Engineer: The target is the M17 family peptidase N-terminal domain-containing protein from Parasutterella.

Target sequence: MKFSMVSGDVLKLECGALVVGIPAGGLTPTAEALDKASEGAVSRWIEAGDIHPCVGKVAVFRDFPGCKAERVVFVGLGKCKARDFQRVLKLGIDNAYLGKEVVLTTLEWLPDEVPEWIAEQSGFIACTALDRPKNYKTFDINWKKPKNIDLYVPDENKNIEKAYAEGVSVGVGVQMAKQYGDMRQSLHTEVYG

Starting minibinder: DFFAALLAFLGDDDDDNEFAIEVIGDYYYYYYYKGFSEEEILEKLKRRFPHYRFNEEAYRLLQ

Folding the sequences together gives this model.
């Protein structure tokens, strides 16, 4: 699975899933663009309760009007708190798990946060989210894994690219540590034993 | 007590975000396997997760 940057017009990105945040009070830039391109469908679905801004809520739409992504995954951001970021992003990725390119719009989700922190956490969660146990395992674990999980930036930015790559690097390091320390004892008590 | 030390990271009277605990625990073990000392790890975690309050005294007592 690969992790890279994408830029340009977010609505013209050809991908399997576009992950979009919905805050309690307004629309992110990508959510607003989708709303305009769909003649207000995002706003109407929020009003109707089909898209919900609360943390823990997700809605998946196929063939969203005016968007080249095959599906749009809307995740509730609540009050846009950094403490909620990782679980909200994991929820979005879990619902974008269809064996194609996934594009994250996470840089738009935390207006009061340092963008490099968001990018690093995006890379970490993107790397590790699909390796965490699910309560339901009725299918082949390789089914629908994305080829790419990419971070959307409006314009090229080397600092953001570096931060995203650093988050992925930490995620790989954690995966390797779990593989070599695959005893519950070495993860919970100590490595020295 | 290793879990008690990680929960001290949430020491604002609220520990209801198990996923954040897992993420910070992953970063802890990442730094641990890189060979950093316990004090270095605590400082690195505080810098990477400034949105959380660490109970440093509780953390040290559990070592």
């Amino acid at each position: 699975m690969k992790f890279s940057m994408v830029s340009g017009d977010v609505l013209k990105l050809e991908c399997g899933a576009l992950v979009v945040g919905i805050p309690a009070g307004g629309l992110t830039p990508t959510a607003e663009a989708l709303d305009k391109a769909s003649e207000g469908a995002v706003s109407r679905w929020i009003e109707a309760g089909d898209i919900h801004p609360c943390v823990g809520k997700v809605a998946v739409f196929r063939d969203f009007p005016g968007c080249k992504a095959e599906r749009v995954v809307f995740v509730g951001l609540g009050k846009c708190k950094a403490r909620d970021f990782q679980r909200v992003l994991k929820l979005g990725i879990d619902n974008a798990y269809l064996g194609k390119e996934v594009v994250l719009t996470t840089l738009e989700w935390l207006p009061d946060e340092v963008p490099e922190w968001i990018a690093e956490q995006s890379g970490f969660i993107a790397c590790t989210a699909l390796d965490r146990p699910k309560n339901y395992k009725t299918f082949d674990i390789n089914w629908k894994k994305p080829k790419n999980i990419d971070l959307y930036v409006p314009d090229e930015n080397k600092n953001i690219e570096k931060a995203y790559a650093e988050g992925v690097s930490v995620g790989v390091g954690v995966q390797m540590a779990k593989q070599y320390g695959d005893m519950r004892q070495s993860l919970h008590t100590e490595v020295y034993g | 007590d290793f879990f008690a030390a990680l929960l001290a990271f949430l020491g604002d009277d609220d520990d209801d975000n198990e996923f954040a605990i897992e993420v910070i625990g992953d970063y802890y073990y990442y730094y641990y396997y890189k060979g950093f000392s316990e004090e270095e790890i605590l400082e690195k975690l505080k810098r990477r997760f400034p949105h959380y309050r660490f109970n440093e005294e509780a953390y040290r007592l559990l070592q």

Analyst: Every structure and outcome here is a computed prediction, not an assay result.

Engineer: What comes of changing the binder's phenylalanine 19 to valine and tyrosine 29 to isoleucine?

Analyst: The variant ranks higher and becomes the working design. On the binder's second helix, the smaller Val19 keeps the target's Gln86, Arg87 and Lys90 but gives up Ile125 and Arg132. Ile29 only grazes the target. Binder Asp14 and Tyr52 gain polar contacts with target Arg83, which may help, though neither substitution can be credited alone.

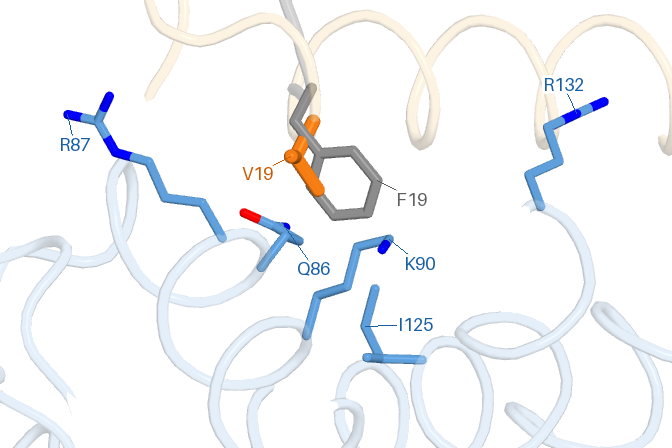
Phenylalanine 19 to valine near target Gln86, Arg87 and Lys90, with the old side chain gray, the new orange and target residues blue. Throughout, dashed lines are the polar contacts of just the one model drawn; only those that persist from model to model count as bonds in the text.

Engineer: Next, aspartate 16 to proline, tyrosine 27 to methionine, isoleucine 29 to glutamine and tyrosine 52 to glutamine?

Analyst: It ranks far lower, with no reliable placement on the target. Binder Tyr27 lies against the target's Phe124 and Val170 and hydrogen-bonds to Glu120 and Gln121, a dual role methionine is unlikely to fill. Proline also lacks a backbone NH, which may disturb Asp16's hydrogen bond to target Arg87.

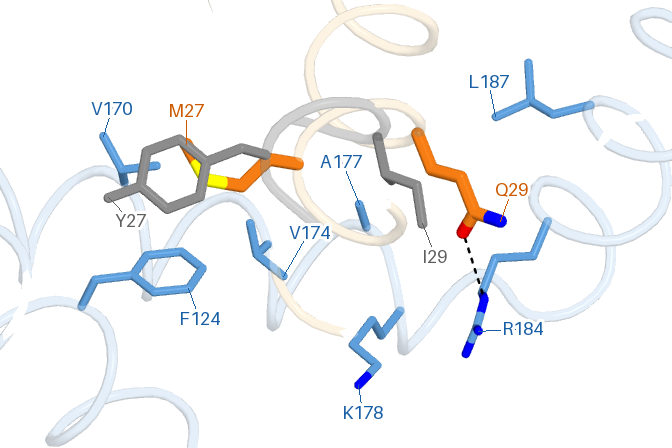
Tyrosine 27 to methionine and isoleucine 29 to glutamine, with target Phe124, Val170 and Ala177.

Engineer: Valine 23 to phenylalanine, with tyrosine 52 to threonine?

Analyst: By the model, binding is far less likely, and the complex is uncertain. Binder Val23 fits against the target's Gln86 and Phe124, where a ring may be too bulky. Threonine probably cannot match the loop residue Tyr52 in covering target Arg83.

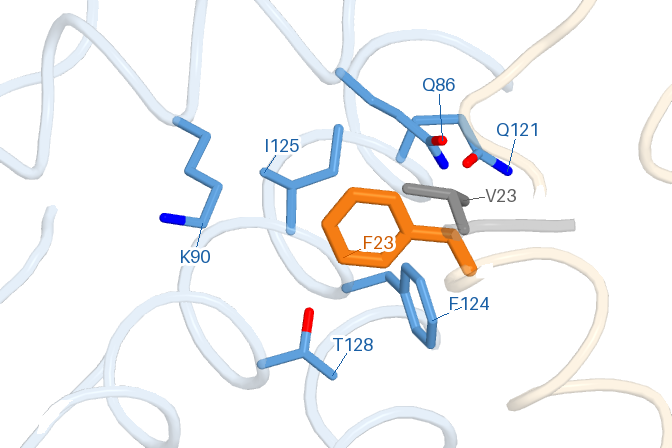
Valine 23 to phenylalanine, with target Gln86, Phe124 and Ile125.

Engineer: Leucine 6 to phenylalanine and tyrosine 52 to leucine?

Analyst: This ranks far lower, without a trustworthy bound structure. Binder Leu6 has no lasting target contact, so suspicion falls on losing Tyr52, which hydrogen-bonds to the target's Gln86 and Arg83 backbone. Leucine's side chain can do neither, though Phe6 could also upset the fold.

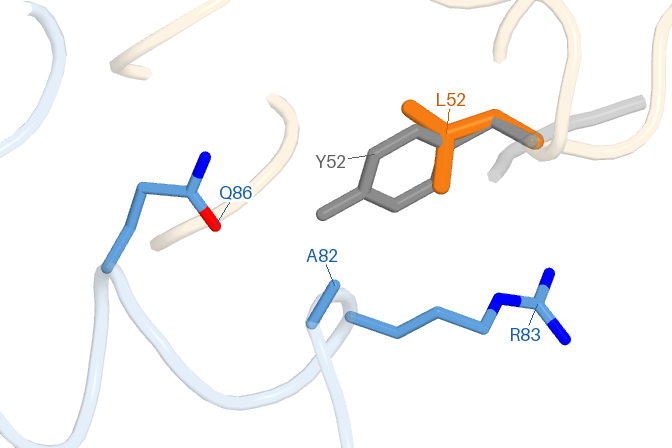
Tyrosine 52 to leucine, overlaid on the earlier pose, with target Ala82, Arg83 and Gln86.

Engineer: What about asparagine 17 to arginine, tyrosine 32 to glutamine, histidine 51 to methionine and tyrosine 52 to arginine?

Analyst: A far weaker binder is expected, and no convincing arrangement emerges. The new arginines may be repelled by the target's Arg83 and Arg87. Methionine also cannot replace the hydrogen bond from binder His51 to target Glu113.

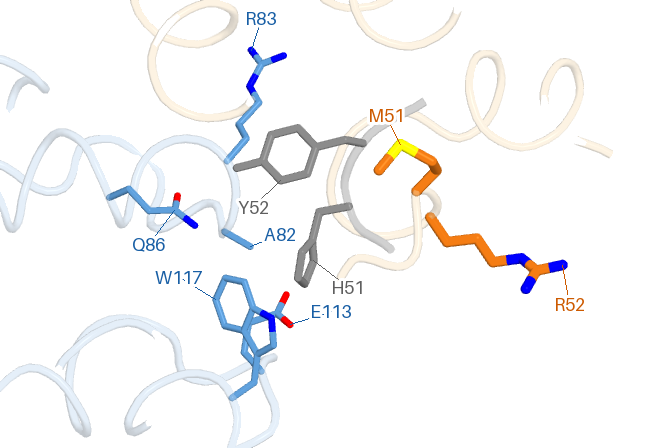
Histidine 51 to methionine and tyrosine 52 to arginine, with target Arg83, Glu113 and Trp117.

Engineer: Asparagine 17 to aspartate, with phenylalanine 49 to methionine?

Analyst: That step ranks far lower. Binder Asn17 hydrogen-bonds to the target's Arg83 backbone, whereas aspartate, lacking the amide donor, only brushes Arg83 and Arg87. Binder position 49 has little target contact either way, so any harm there may come through the fold.

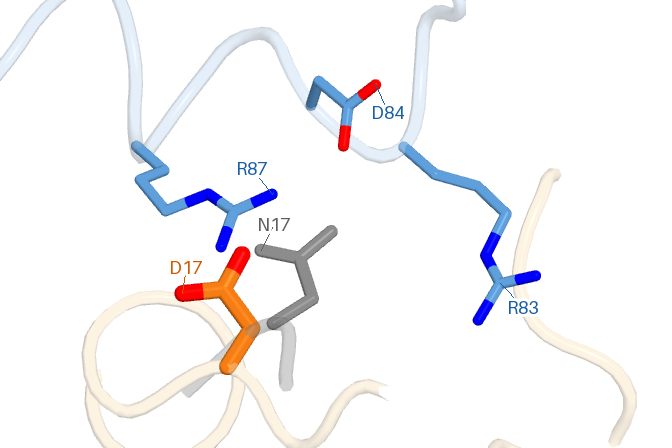
Asparagine 17 to aspartate, with target Arg83, Asp84 and Arg87.

Engineer: Aspartate 26 to serine and tyrosine 52 to leucine?

Analyst: The model finds binding far less likely and cannot settle on a complex. Binder Asp26 rests against the target's Phe124 and Val174 and forms a salt bridge with Lys178. Serine lacks that charge, but Tyr52 is gone too.

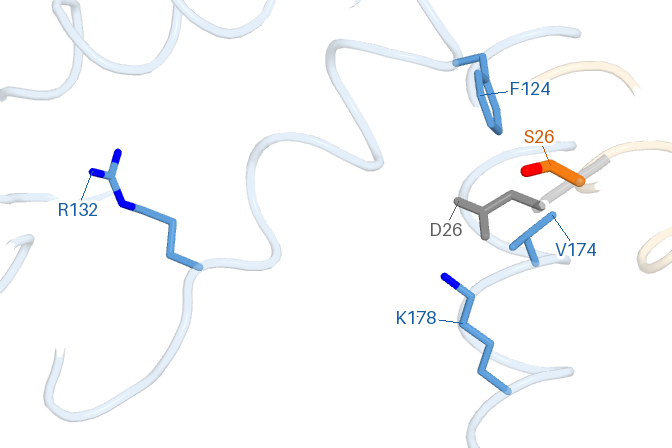
Aspartate 26 to serine, with target Phe124, Val174 and Lys178.

Engineer: Aspartate 14 to leucine and aspartate 26 to isoleucine?

Analyst: The pair ranks far lower, with no dependable pose. Both substitutions remove salt bridges, to the target's Arg83 and Lys178 respectively. Hydrophobic side chains probably serve these positive charges poorly.

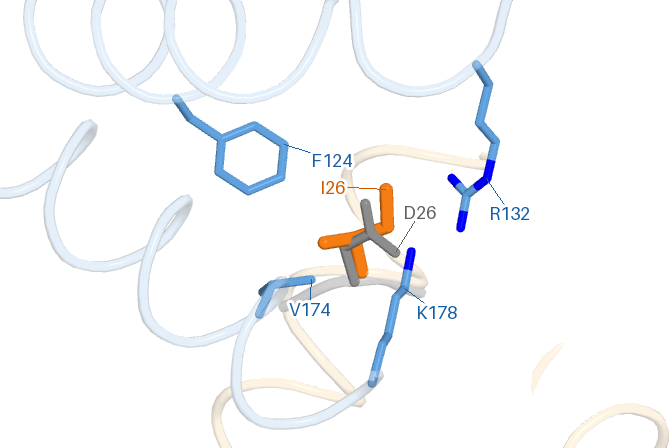
Aspartate 26 to isoleucine, overlaid on the earlier pose, with target Phe124, Val174 and Lys178.

Engineer: Aspartate 26 to methionine, with histidine 51 to isoleucine?

Analyst: The prediction is a far weaker binder, its position unresolved. Methionine cannot pair with target Lys178. Isoleucine lacks both the ring that binder His51 sets against target Trp117 and its hydrogen bond to Glu113.

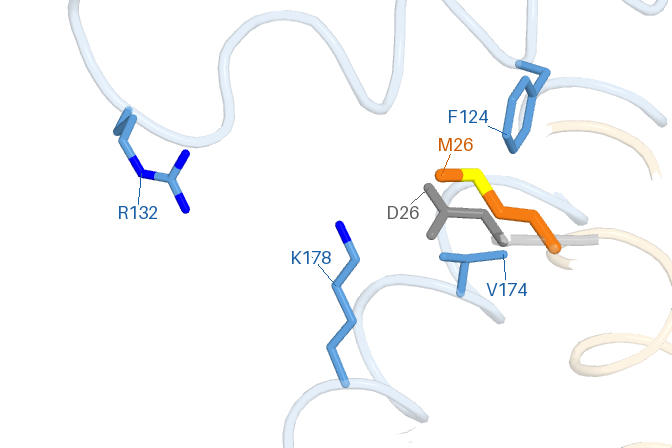
Aspartate 26 to methionine, with target Phe124, Val174 and Lys178.

Engineer: Tyrosine 30 to phenylalanine and tyrosine 32 to phenylalanine?

Analyst: It ranks far lower and has no credible placement. Only hydroxyl groups are removed. Binder Tyr30 lies against the target's Val170 and Gly173, and Tyr32 has no persistent contact by this stage, so the contacts don't explain the drop.

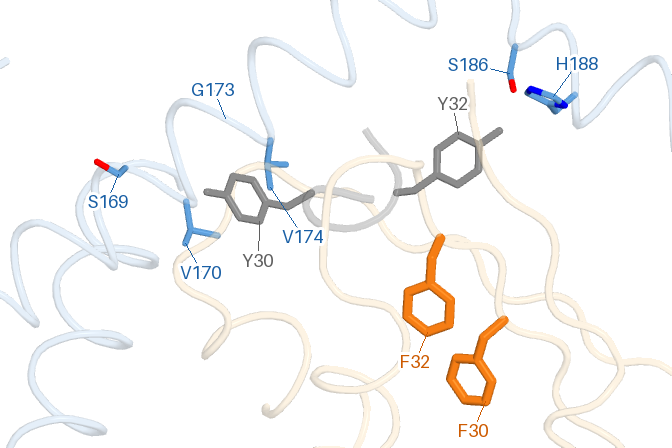
Tyrosine 30 to phenylalanine and tyrosine 32 to phenylalanine, overlaid on the earlier pose, with target Val170, Gly173 and His188.

Engineer: Aspartate 26 to phenylalanine and histidine 51 to arginine?

Analyst: Binding is far less likely by the model, which leaves the complex in doubt. Phenylalanine gives up the salt bridge to target Lys178. Arginine could in principle pair with target Glu113, but may fit poorly between Ala82 and Trp117.

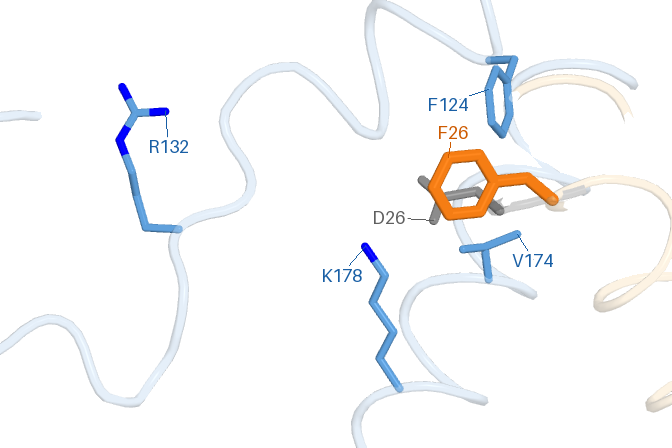
Aspartate 26 to phenylalanine, with target Phe124, Arg132 and Lys178.

Engineer: Aspartate 16 to isoleucine, with arginine 48 to lysine?

Analyst: This ranks higher and is now the working design. Lys48, on the binder's third helix, keeps the backbone hydrogen bond to target Trp117 and the salt bridge with Glu120, and now also nestles against Glu120. Ile16 loses the hydrogen bond to target Arg87, but binder Asp15 pairs with that arginine, despite nearing target Asp84. Binder Asp14 releases Arg83. Either substitution could be responsible.

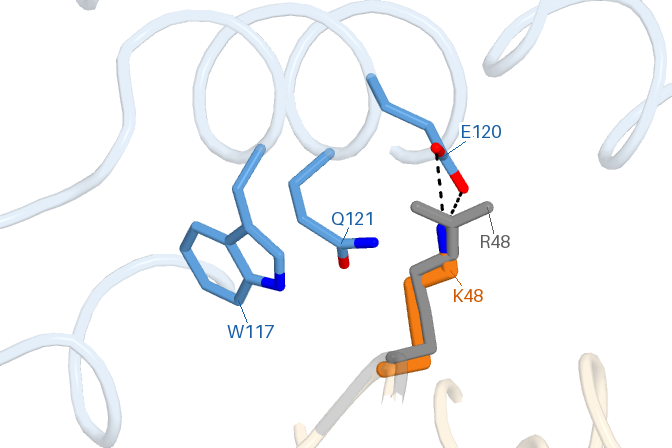
Arginine 48 to lysine, with target Trp117, Glu120 and Gln121.

Engineer: Aspartate 26 to valine and histidine 51 to tyrosine?

Analyst: Expect a far weaker binder, with no well-defined complex. Valine offers target Lys178 no charge, and tyrosine, though aromatic, may be too long to reproduce histidine's hydrogen bond to target Glu113.

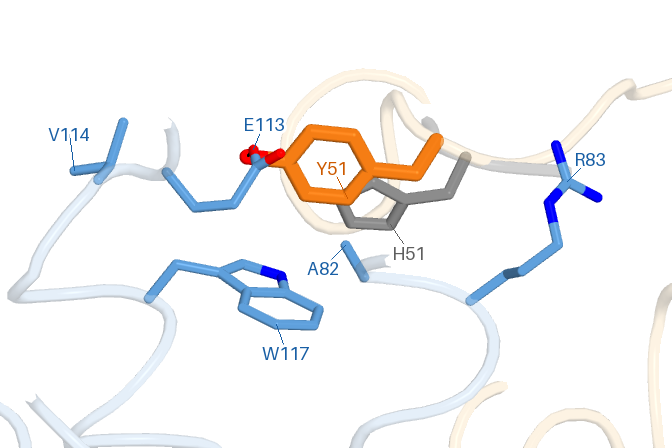
Histidine 51 to tyrosine, with target Ala82, Glu113 and Trp117.

Engineer: Valine 19 to histidine and valine 23 to tyrosine?

Analyst: The variant ranks far lower. Tyr23 adds contacts with the target's Gln121 and Ile125, but His19 loses Gln86 and Lys90, keeping Arg87. Binder Asp15 switches from target Arg87 to Arg83, and binder Asn17 loses its hydrogen bond. The larger side chains may shift the binder out of its fit.

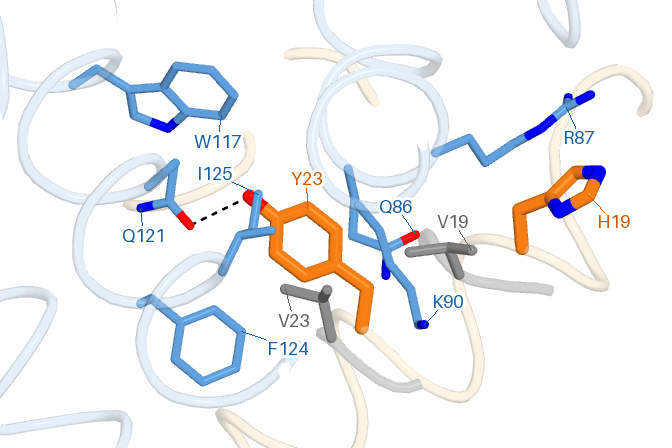
Valine 19 to histidine and valine 23 to tyrosine, with target Gln86, Arg87, Gln121 and Phe124.

Engineer: Glutamate 22 to tyrosine, with isoleucine 29 to lysine?

Analyst: By the model it is far less likely to bind, and its placement is unreliable. Binder Glu22 has no consistent contact here and Ile29 only skims target Ala177, so the contacts explain little. Removing an acid and adding a base near target Lys178 may be unfavorable.

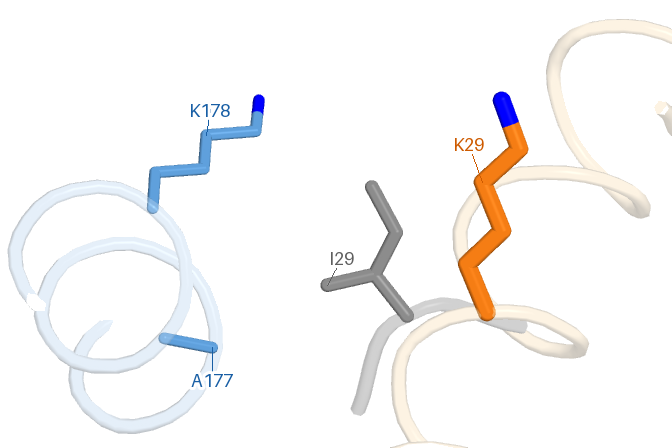
Isoleucine 29 to lysine, overlaid on the earlier pose, with target Ala177 and Lys178.

Engineer: Aspartate 1 to serine, leucine 7 to lysine, phenylalanine 9 to alanine and tyrosine 59 to phenylalanine?

Analyst: A stronger binder is expected, and these substitutions join the working design. None of the positions holds a target contact before or after, so the effect is presumably indirect. Binder His51 trades packing against target Arg83 for a backbone hydrogen bond, while binder Asp15 leaves both Arg87 and the like-charged Asp84.

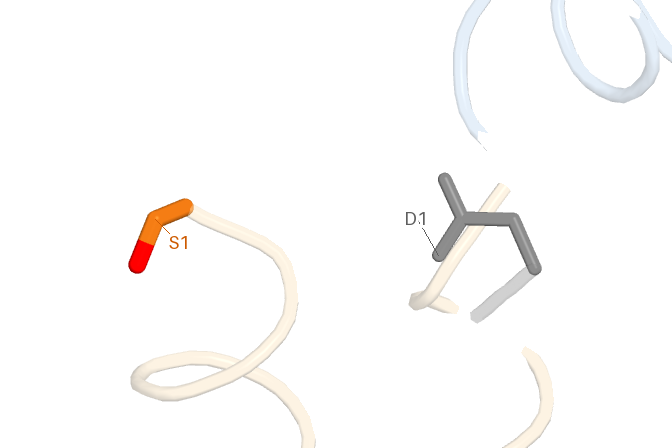
Aspartate 1 to serine, with the old binder overlaid on the new pose and no target residue close enough to draw.

Engineer: Asparagine 17 to aspartate, aspartate 26 to methionine, tyrosine 28 to lysine and tyrosine 52 to aspartate?

Analyst: That ranks far lower, with no secure pose. It removes the side chains that hydrogen-bond to and cover target Arg83, along with the acid facing Lys178, so no single cause stands out.

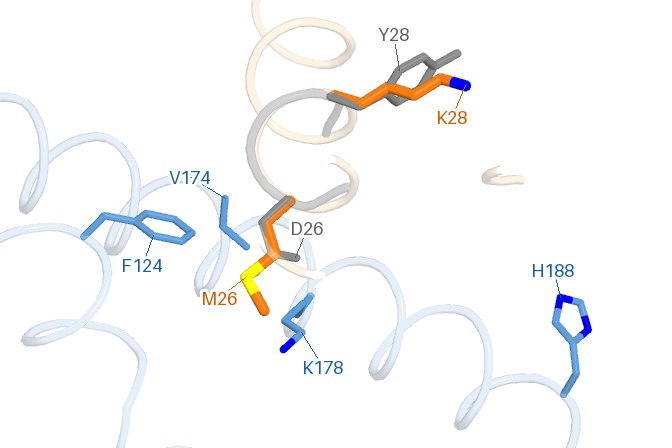
Aspartate 26 to methionine and tyrosine 28 to lysine, with target Phe124, Lys178 and His188.

Engineer: Phenylalanine 3 to tyrosine and asparagine 17 to serine?

Analyst: It ranks about the same, so the working design stays. Tyr3 gains a hydrogen bond to target Lys178, while Ser17 still touches Arg87 but loses the bond to Arg83. The effects may cancel, or both may be small.

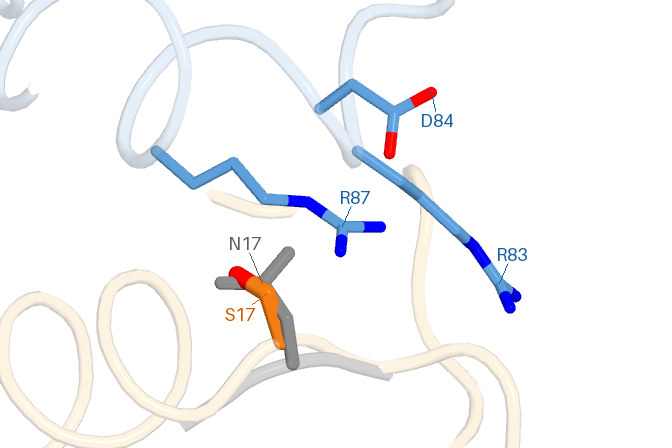
Asparagine 17 to serine, with target Arg83, Asp84 and Arg87.

Engineer: Which design is best overall?

Analyst: The one carrying Ser1, Lys7, Ala9, Ile16, Val19, Ile29, Lys48 and Phe59. It ranks far higher than the start, with a confidently predicted interface.

Final sequence: SFFAALKAALGDDDDINEVAIEVIGDYYIYYYYKGFSEEEILEKLKRKFPHYRFNEEAFRLLQ

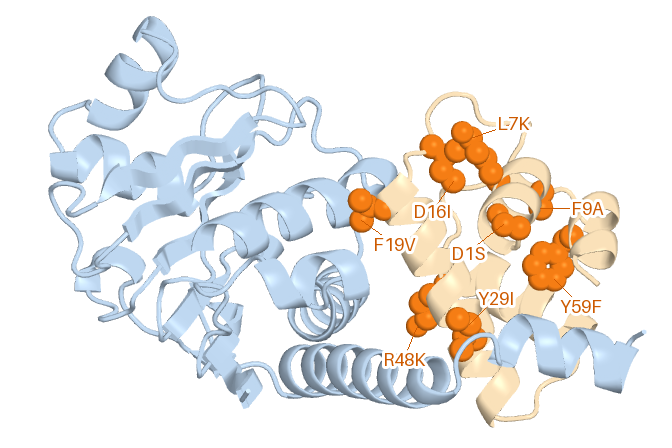
The final complex, target pale blue and binder pale orange, with side chains that differ from the start as orange spheres.

Engineer: What does this target want from a binder?

Analyst: The predictions favor a helix with compact valines at 19 and 23 against the target's Gln86, Arg87, Lys90 and Phe124. They favor Asp26 pairing with target Lys178, Tyr27 hydrogen-bonding to Glu120 and Gln121, and Tyr30 and Tyr33 covering Val170 and Ala177. Binder position 48 suits a positive side chain facing target Glu120, and His51 spans Glu113 and Trp117. Target Arg83 is met by the binder's Tyr52, Asn17 and a loop aspartate, finally Asp13, although Ser17 is tolerated alongside Tyr3.

They argue against bulk at binder position 23, charge at 17, and replacing Asp26, His51 or Tyr52. Every such variant ranks far lower, but each carries other substitutions, so these preferences remain inferences.